The surface covered by the starting minibinder was a stretch of strands and loops where nonpolar side chains lay among charged ones. It belonged to a peptidase S24/S26A/S26B/S26C domain-containing protein from Hyphomicrobiales, and the 83-residue binder met it mainly through three strands.

Target sequence: MKDVYDRLVWLRGLREDLKKSKKAAADAYGIGYEVYKKIETRGNDRGLTSEHALSIARFHRVSPGWVMFGEGRPQGLDTIKLIGEIGAGQEIRPFQDGGDDYERVSADIGDPNAVAFQVKGDSMLPLARNLDIIFVGPERRDIVSLIGRECAVVLDDGRRFFKVIEHGSKKGRQDLISYNAEPIRDVAIHSVGLFLGVKRNRP

Starting binder: MRRSGRRVEVVIVLVPLRVRSASRQRLFVRVEDPDGDEFYIPLPDGFFRLRPSVPPSPGISPFPVELDEDELERLLRRLRRRR

A model of the two together, with the target as the first chain:
């Protein structure tokens, strides 16, 4: 999106209650309607004031810098499926029940196909703590390409782990290396998701 | 106001990892946004030619590293592009 006009039209279009009414948007943002009409005009050389950018950004829960300048991505507009728990080695439950039943987590990960897991246990301390949220890329089967990387790992028996993948001692098998626990040797991996980052849980 | 609504605290951290009989270091960037959410994002192996000012400590903790101008630019572009 090249300019403020395009970003404002896009933001207004995210909400059914706003998308056909600049007046509804102005009211929601706490900006006078006549002022807001001028702001949401293609070719407006005066631009957007910081005060108005903050109000618009606050309402939509996005970065005011993105609203004003187009820098980065709008925060809080990425919603990522929270698939379930990972890390304890117990089968928790399969991915689930119907595509719309997942709890969602807002995060600026920069991958729209990312999924999330909640960490259980302490085996990846200090990187990941119990109850932290990890984000991983799409599930993939090219396990050997991810040797040395932190991954969400699904074993052939259905158990899920968050570990570093390394070569096992047997062909076709891998070791799962923990930062804070003994390795799990020579497992049969079904699929993996590349670790993209961890969000610290704040009490 | 001309700043991003997300502030990035760039702290390079090293985490030791034992692989069989050897150790290697994994690199992460700690990012803290304005809401106080703390993220650790992995960096590719060999992203920096590390020359620490002090010996690394065990565990996940920040410490100063020397970056040349090219390394700093690559880090900043990576953080900007991957947001």
């Amino acid at each position: 999106m090249k300019d403020v006009y395009d970003r404002l039209v896009w933001l207004r279009g995210l909400r059914e209650d706003l998308k056909k009414s600049k007046k509804a948007a102005a009211d929601a943002y706490g900006i006078g309607y006549e002022v807001y009409k001028k702001i949401e005009t293609r070719g407006n050389d005066r631009g957007l004031t910081s005060e108005h950018a903050l109000s618009i950004a606050r309402f939509h829960r996005v970065s005011p810098g993105w609203v004003m300048f187009g820098e980065g991505r709008p925060q809080g507009l990425d919603t990522i499926k929270l698939i379930g728990e990972i890390g304890a080695g117990q089968e928790i439950r399969p991915f689930q029940d119907g595509g719309d039943d997942y709890e969602r987590v807002s995060a600026d990960i920069g991958d729209p196909n990312a999924v999330a897991f909640q960490v259980k246990g302490d085996s990846m301390l200090p990187l990941a703590r119990n109850l932290d949220i990890i984000f991983v890329g799409p599930e993939r089967r090219d396990i050997v390409s991810l040797i040395g990387r932190e991954c969400a790992v699904v074993l052939d028996d259905g158990r899920r782990f968050f570990k570093v993948i390394e070569h096992g001692s047997k062909k076709g098998r891998q070791d799962l290396i923990s930062y804070n626990a003994e390795p799990i040797r020579d497992v049969a991996i079904h699929s993996v998701g590349l670790f993209l980052g961890v969000k610290r849980n704040r009490p | 106001m001309r700043r991003s609504g997300r502030r990035v605290e760039v702290v390079i951290v090293l985490v030791p990892l034992r692989v069989r009989s050897a150790s290697r270091q994994r690199l992460f960037v700690r990012v803290e946004d304005p809401d106080g959410d703390e993220f650790y994002i992995p960096l590719p192996d060999g992203f920096f030619r590390l020359r620490p000012s002090v010996p690394p400590s065990p565990g996940i903790s920040p410490f100063p590293v020397e970056l040349d101008e090219d390394e700093l630019e690559r880090l900043l572009r990576r953080l900007r592009r991957r947001r």

Every structure here, like every gain or loss, was a computational estimate rather than a measurement. Each design was made by mutating the best binder so far, called the parent, and was compared with it.

## Design 1: R20K/R26P/Y40H/R83I

Binder R20 and R26 formed salt bridges with target D175 and E150, respectively. Binder Y40, in strand 3, shared backbone hydrogen bonding with target V198 and lay against R200, while binder R83 had no stable partner.

The calculation strongly disfavored this design, and no reliable pose emerged. Proline lacks a backbone NH and may have disrupted strand 2, though any of the mutations could have contributed.

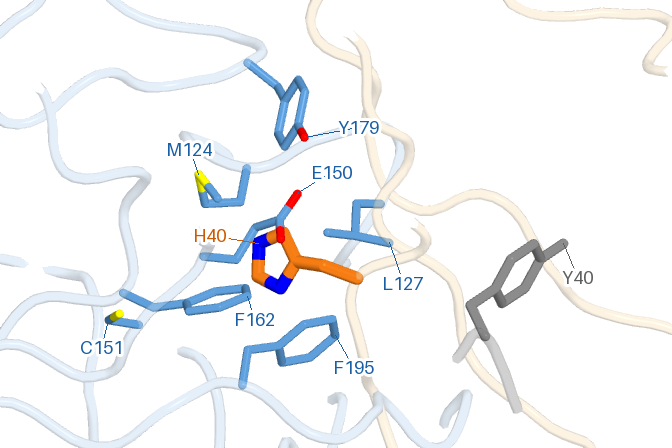
Y40H, overlaid on the parent's pose near target L127, E150 and F195, with the old side chain gray, the new one orange and target residues blue. Each close-up shows one of several predicted models, with close polar atoms joined by dashes; only those that persist from model to model count as bonds in the text.

## Design 2: G5Q/R6L/V19N/F39E

Binder G5 and R6 were loop residues without lasting target contacts. Binder V19 rested on target E166, and binder F39 on target A107, F135 and K199.

The set was predicted to be very harmful, leaving the binder's placement uncertain. A charged glutamate probably suited the largely nonpolar surroundings of position 39 poorly.

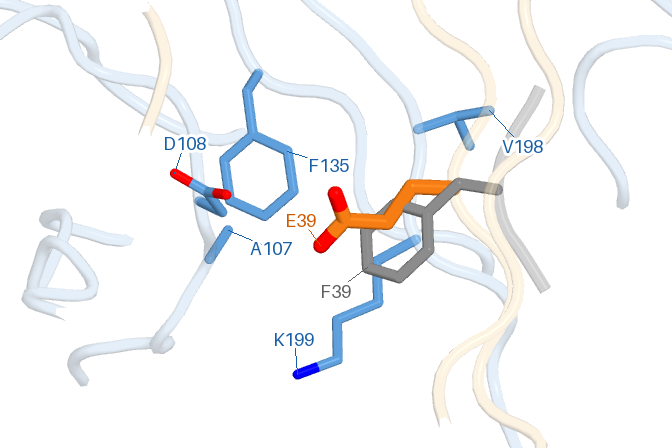
F39E beside target A107, F135 and K199.

## Design 3: R18K/Y40Q

Binder R18, in strand 1, only grazed target I177, whereas binder Y40 lay against target V198 and R200.

This pair underperformed badly in silico. Without a dependable pose, no contacts were available to explain the result or divide it between the mutations.

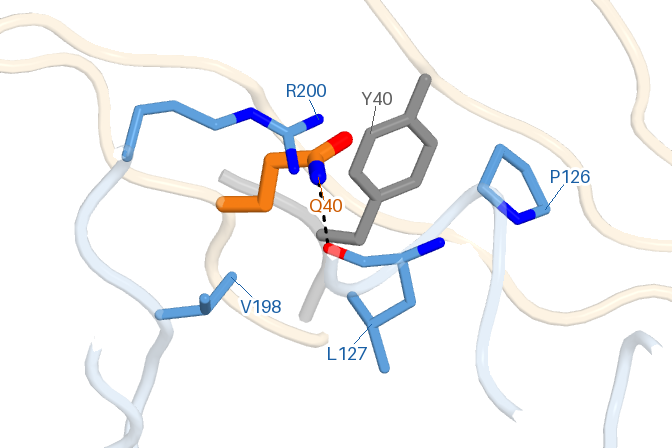
Y40Q with target L127, V198 and R200.

## Design 4: E38R/F39Q

These neighbors sat in strand 3, where binder E38 paired its backbone with target R200 and binder F39 covered target A107, F135 and K199.

The mutations were expected to reduce affinity sharply, and the complex could not be modelled with confidence. Arginine may have been repelled by target R200, and glutamine offered less nonpolar surface than phenylalanine.

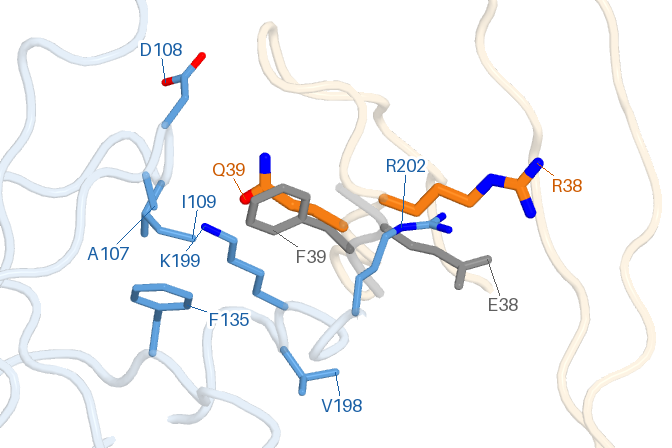
E38R/F39Q, overlaid on the parent's pose near target F135, K199 and R202.

## Design 5: E38W/I60F

Binder E38 made the backbone hydrogen bond to target R200, and binder I60 reached from a loop to target P126.

The design was disfavored by the calculation and yielded no trustworthy pose. Two bulky rings may have been hard to accommodate, and tryptophan removed a negative charge from a basic neighborhood.

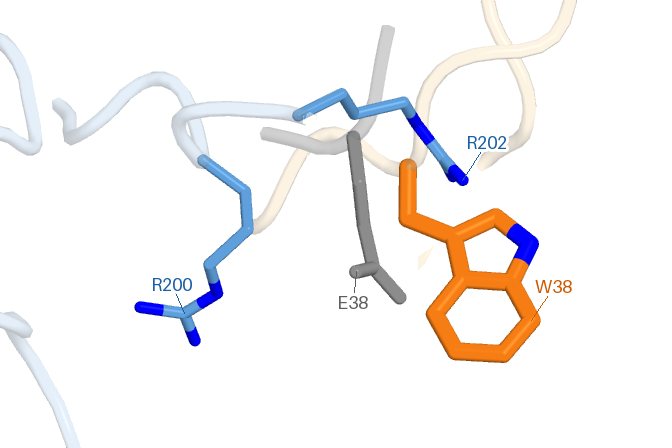
E38W, overlaid on the parent's pose beside target R200 and R202.

## Design 6: R2L/R26K/P42G/R83H

Binder R2 and R83 had no persistent target contacts. Binder R26 bridged to target E150 while close to the like-charged R149, and binder P42 sat on target F195 and L196.

A large predicted loss followed, with no convincing placement of the binder. Lysine preserved the charge at 26, but glycine gave up proline's packing surface and rigidity, a plausible contributor.

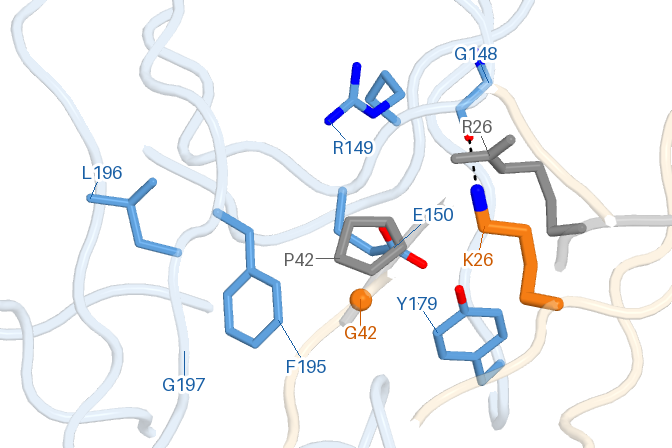
R26K/P42G among target R149, E150, F195 and L196.

## Design 7: V15D/L17I

In strand 1, binder V15 touched target P126 and Y179, and binder L17 lay across target V164, I177 and Y179.

The pair was predicted to be harmful. In an altered pose, binder D15 had no steady partner, I17 retained only target Y179, and binder R24 lost its salt bridge to target E166. A charge at 15 and a β-branched side chain at 17 may both have fitted this hydrophobic patch poorly.

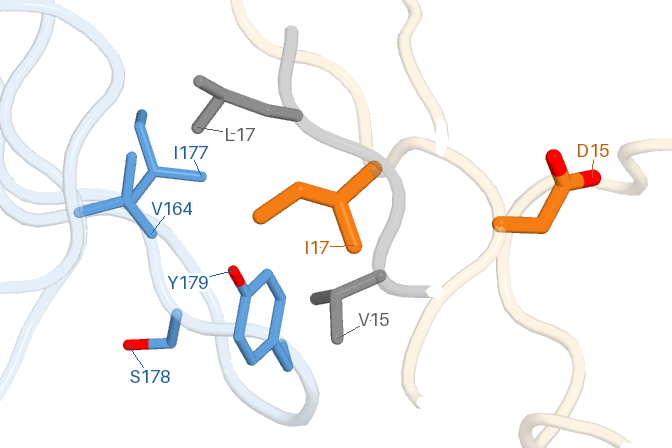
V15D/L17I near target V164, I177 and Y179, with the parent overlaid on the new pose.

## Design 8: V31Y/Y40Q

Binder V31, in strand 2, had no regular contact with the target. Binder Y40 paired with the target's V198 backbone and packed against V198 and R200.

This design outperformed the starting binder in silico and became the parent. Binder Q40 kept those contacts and added a hydrogen bond to the backbone of target L127, while Y31 found no steady partner. As the pose moved, binder E38 gained a salt bridge with target R200, and binder R80 hydrogen-bonded to the backbone of target D108.

Glutamine's flexible amide may have helped, but Y40Q had also appeared in design 3. Its effect therefore seemed to depend on, or be outweighed by, the accompanying mutation.

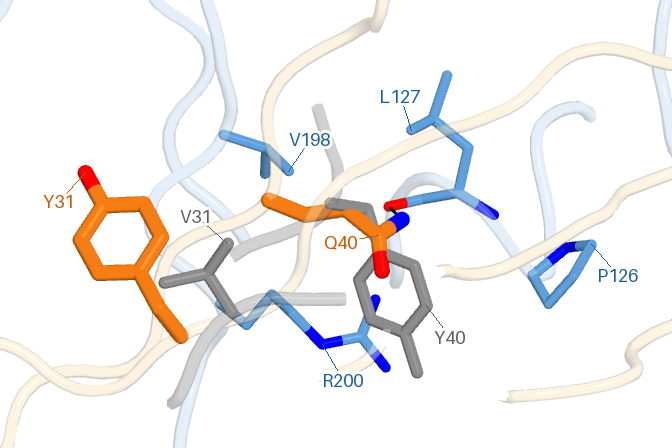
V31Y/Y40Q with target L127, V198 and R200.

## Design 9: V15W/L17Y

Binder V15 and L17 still covered the patch formed by target P126, V164, I177 and Y179.

The aromatic pair underperformed the parent in silico. The binder shifted, leaving W15 on target V164 and Y17 on target I177, and binder R20 lost its salt bridge with target D175. Neither ring held target Y179, suggesting that shape mattered here as well as hydrophobicity.

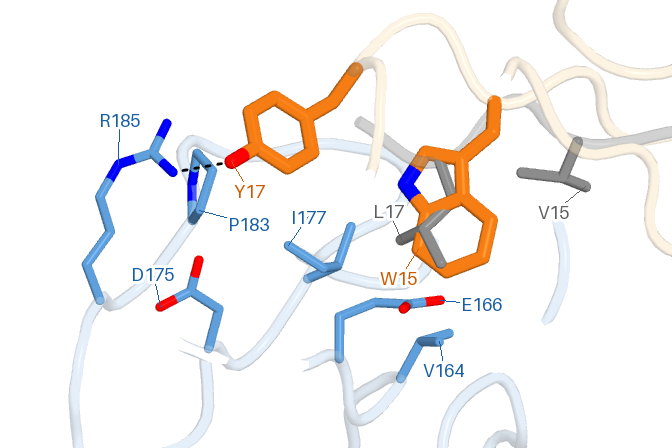
V15W/L17Y near target V164, D175 and I177, with the parent overlaid on the new pose.

## Design 10: L17M/E38T/D70V/R74M

Binder L17 contacted target V164, I177 and Y179, and binder E38 held target R200 by both backbone and charge. Binder D70 and R74, in the helix, had no stable target contacts.

The calculation disfavored the combination. Binder M17 kept leucine's partners, and in a changed pose V70 reached target S50, L54, P64 and M68, while M74 met target F69. However, binder T38 could not form the salt bridge, and binder R80 stopped packing against target D108 and I109. Those losses may have outweighed the new helix contacts.

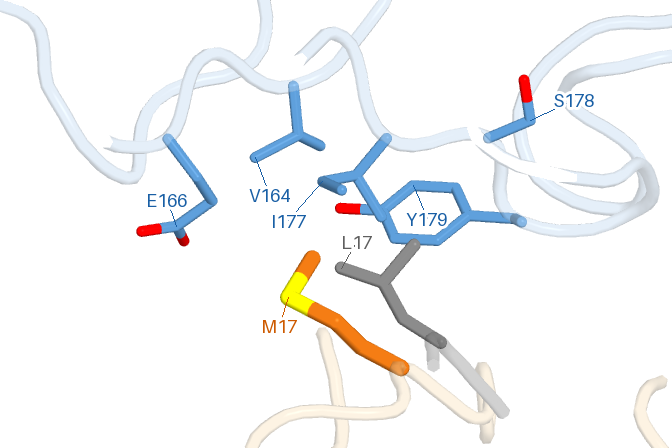
L17M beside target V164, I177 and Y179.

## Design 11: S4R/V19S

Binder S4 lay in a loop with no consistent target partner, and binder V19 leaned on target E166.

These mutations were expected to enhance affinity and were carried forward. Binder R4 just brushed target K2 and S19 made no steady contact, so the mutated sites explained little. The benefit may have been indirect, since binder F28 gained packing with target F195 and binder Y31 now hydrogen-bonded to target D108.

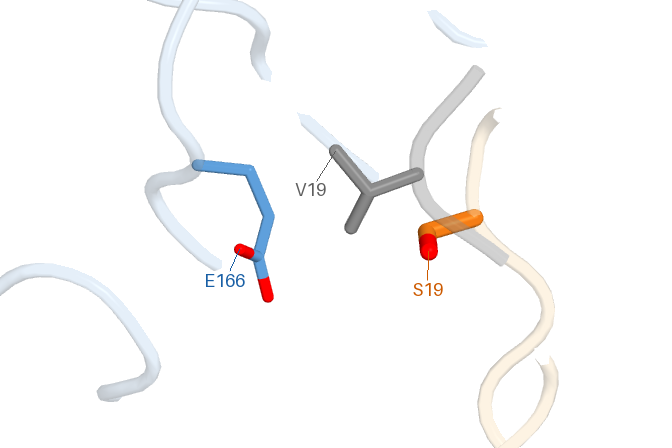
V19S next to target E166.

## Design 12: R3Q/D35S/F39Y/R83L

Binder R3 had no lasting target contact, and D35 skimmed target L77. Binder F39 packed against target A107, I109, F135 and K199, while binder R83 lay on target I109 and L196 and hydrogen-bonded to the I109 backbone.

The set was predicted to be harmful. The pose changed, binder Y39 kept only target K199, L83 lost its partners, and Y31 released target D108. Leucine's side chain cannot donate a hydrogen bond, so losing the terminal anchor was one possible cause.

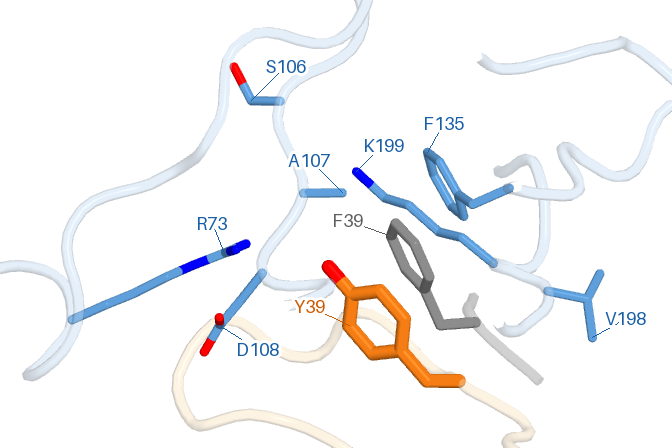
F39Y with target A107, F135 and K199.

## Design 13: V15E/R18F

Binder V15 rested on target P126 and Y179, while binder R18 scarcely reached target I177.

In silico, this design underperformed. Binder F18 found target E182, P183 and R185 in a displaced pose, but E15 only grazed target Y179, and binder L17 left target V164 and I177. The new contacts apparently did not compensate for disturbing the hydrophobic patch.

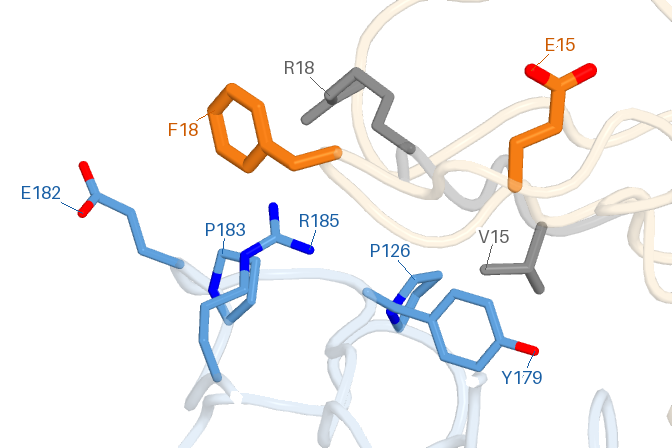
V15E/R18F near target P126, Y179, P183 and R185.

## Design 14: V15E/D37N

Binder V15 again started on target P126 and Y179, and binder D37, in strand 3, formed a salt bridge with target K199.

The pair was expected to reduce affinity. Binder E15 hardly met target Y179, and the neutral N37 stayed against target K199 without the salt bridge. Binder Y31 also lost its hydrogen bonds to target D108. Either mutation could have been costly, as each weakened an existing contact.

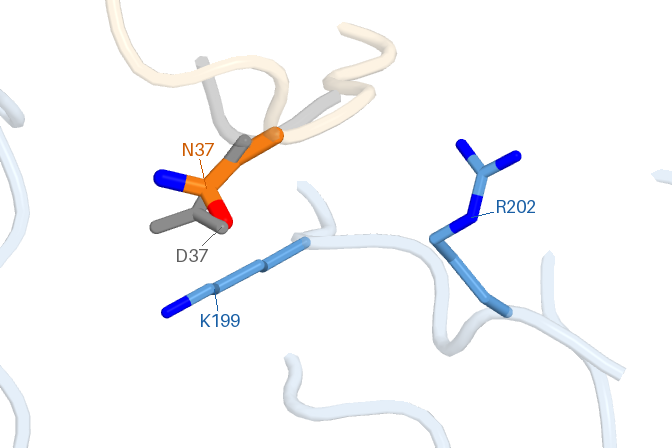
D37N beside target K199 and R202.

## Design 15: P34E/D35N/F39L/E73Q

Binder P34 lay on target R73 and L77, with D35 grazing L77. Binder F39 covered target A107, I109, F135 and K199. In the helix, binder E73 touched target W10 and P74 and formed a salt bridge with target R73.

The calculation favored this design, and all four mutations were kept. In a new pose, binder E34 packed against target L54 and formed a salt bridge with R58. Binder Q73 lay on target P64 and M68 and hydrogen-bonded to the G65 backbone, while binder E69 and D70 reached target S50.

This engagement of the target's helices probably offset the losses, since binder L39 retained only target K199 and Y31 let go of target D108. No single mutation could be credited.

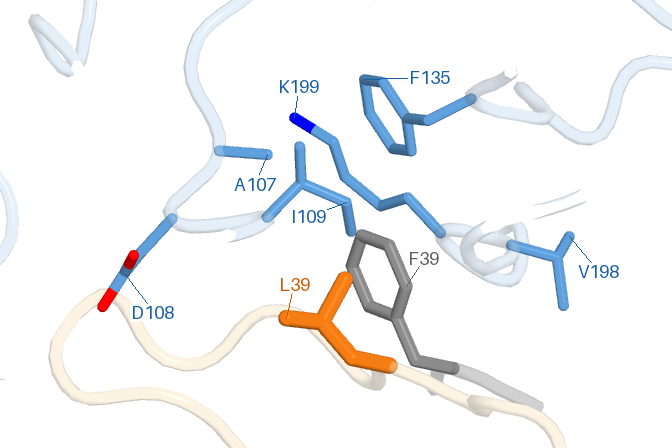
F39L with target A107, F135 and K199.

## The resulting binder

Design 15 was the best overall, combining S4R/V19S/V31Y/P34E/D35N/F39L/Y40Q/E73Q. It far outperformed the starting binder in silico, with a confidently modelled interface.

Final binder: MRRRGRRVEVVIVLVPLRSRSASRQRLFVRYEDENGDELQIPLPDGFFRLRPSVPPSPGISPFPVELDEDELQRLLRRLRRRR

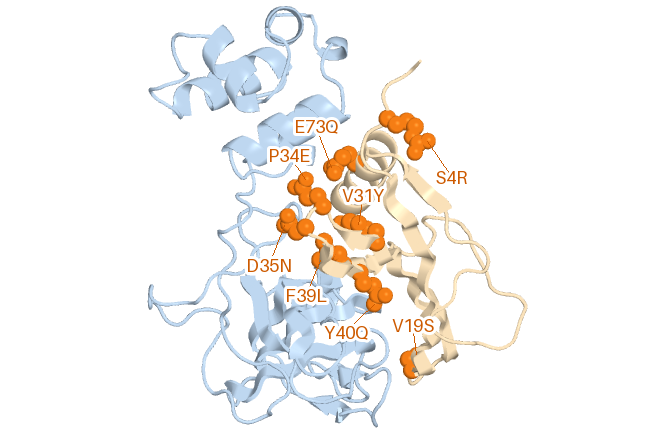
The final complex, with the target pale blue, the binder pale orange and side chains that differed from the start as orange spheres.

The predictions favored a binder strand whose residues 38 and 40 paired with the backbone at target R200 and V198. Acidic side chains at binder 37 and 38 complemented target K199 and R200, while position 39 accepted leucine and Q40 reached the target's L127 backbone.

They also favored modest aliphatic side chains, binder V15 and L17, over target P126, V164, I177 and Y179, with binder F28 and P42 covering target F195. Binder arginines 20, 24 and 26 matched target D175, E166 and E150. Binder E34 and Q73 engaged the target's helices, and binder arginines 77, 80, 81 and 83 held target E71, D108 and I109.

The calculations disfavored designs with acidic or bulky residues at binder 15, strongly polar residues at 39, loss of the acid at 37 or 38, proline at 26 or glycine at 42. Because mutations always came in groups, these were trends across designs rather than isolated effects.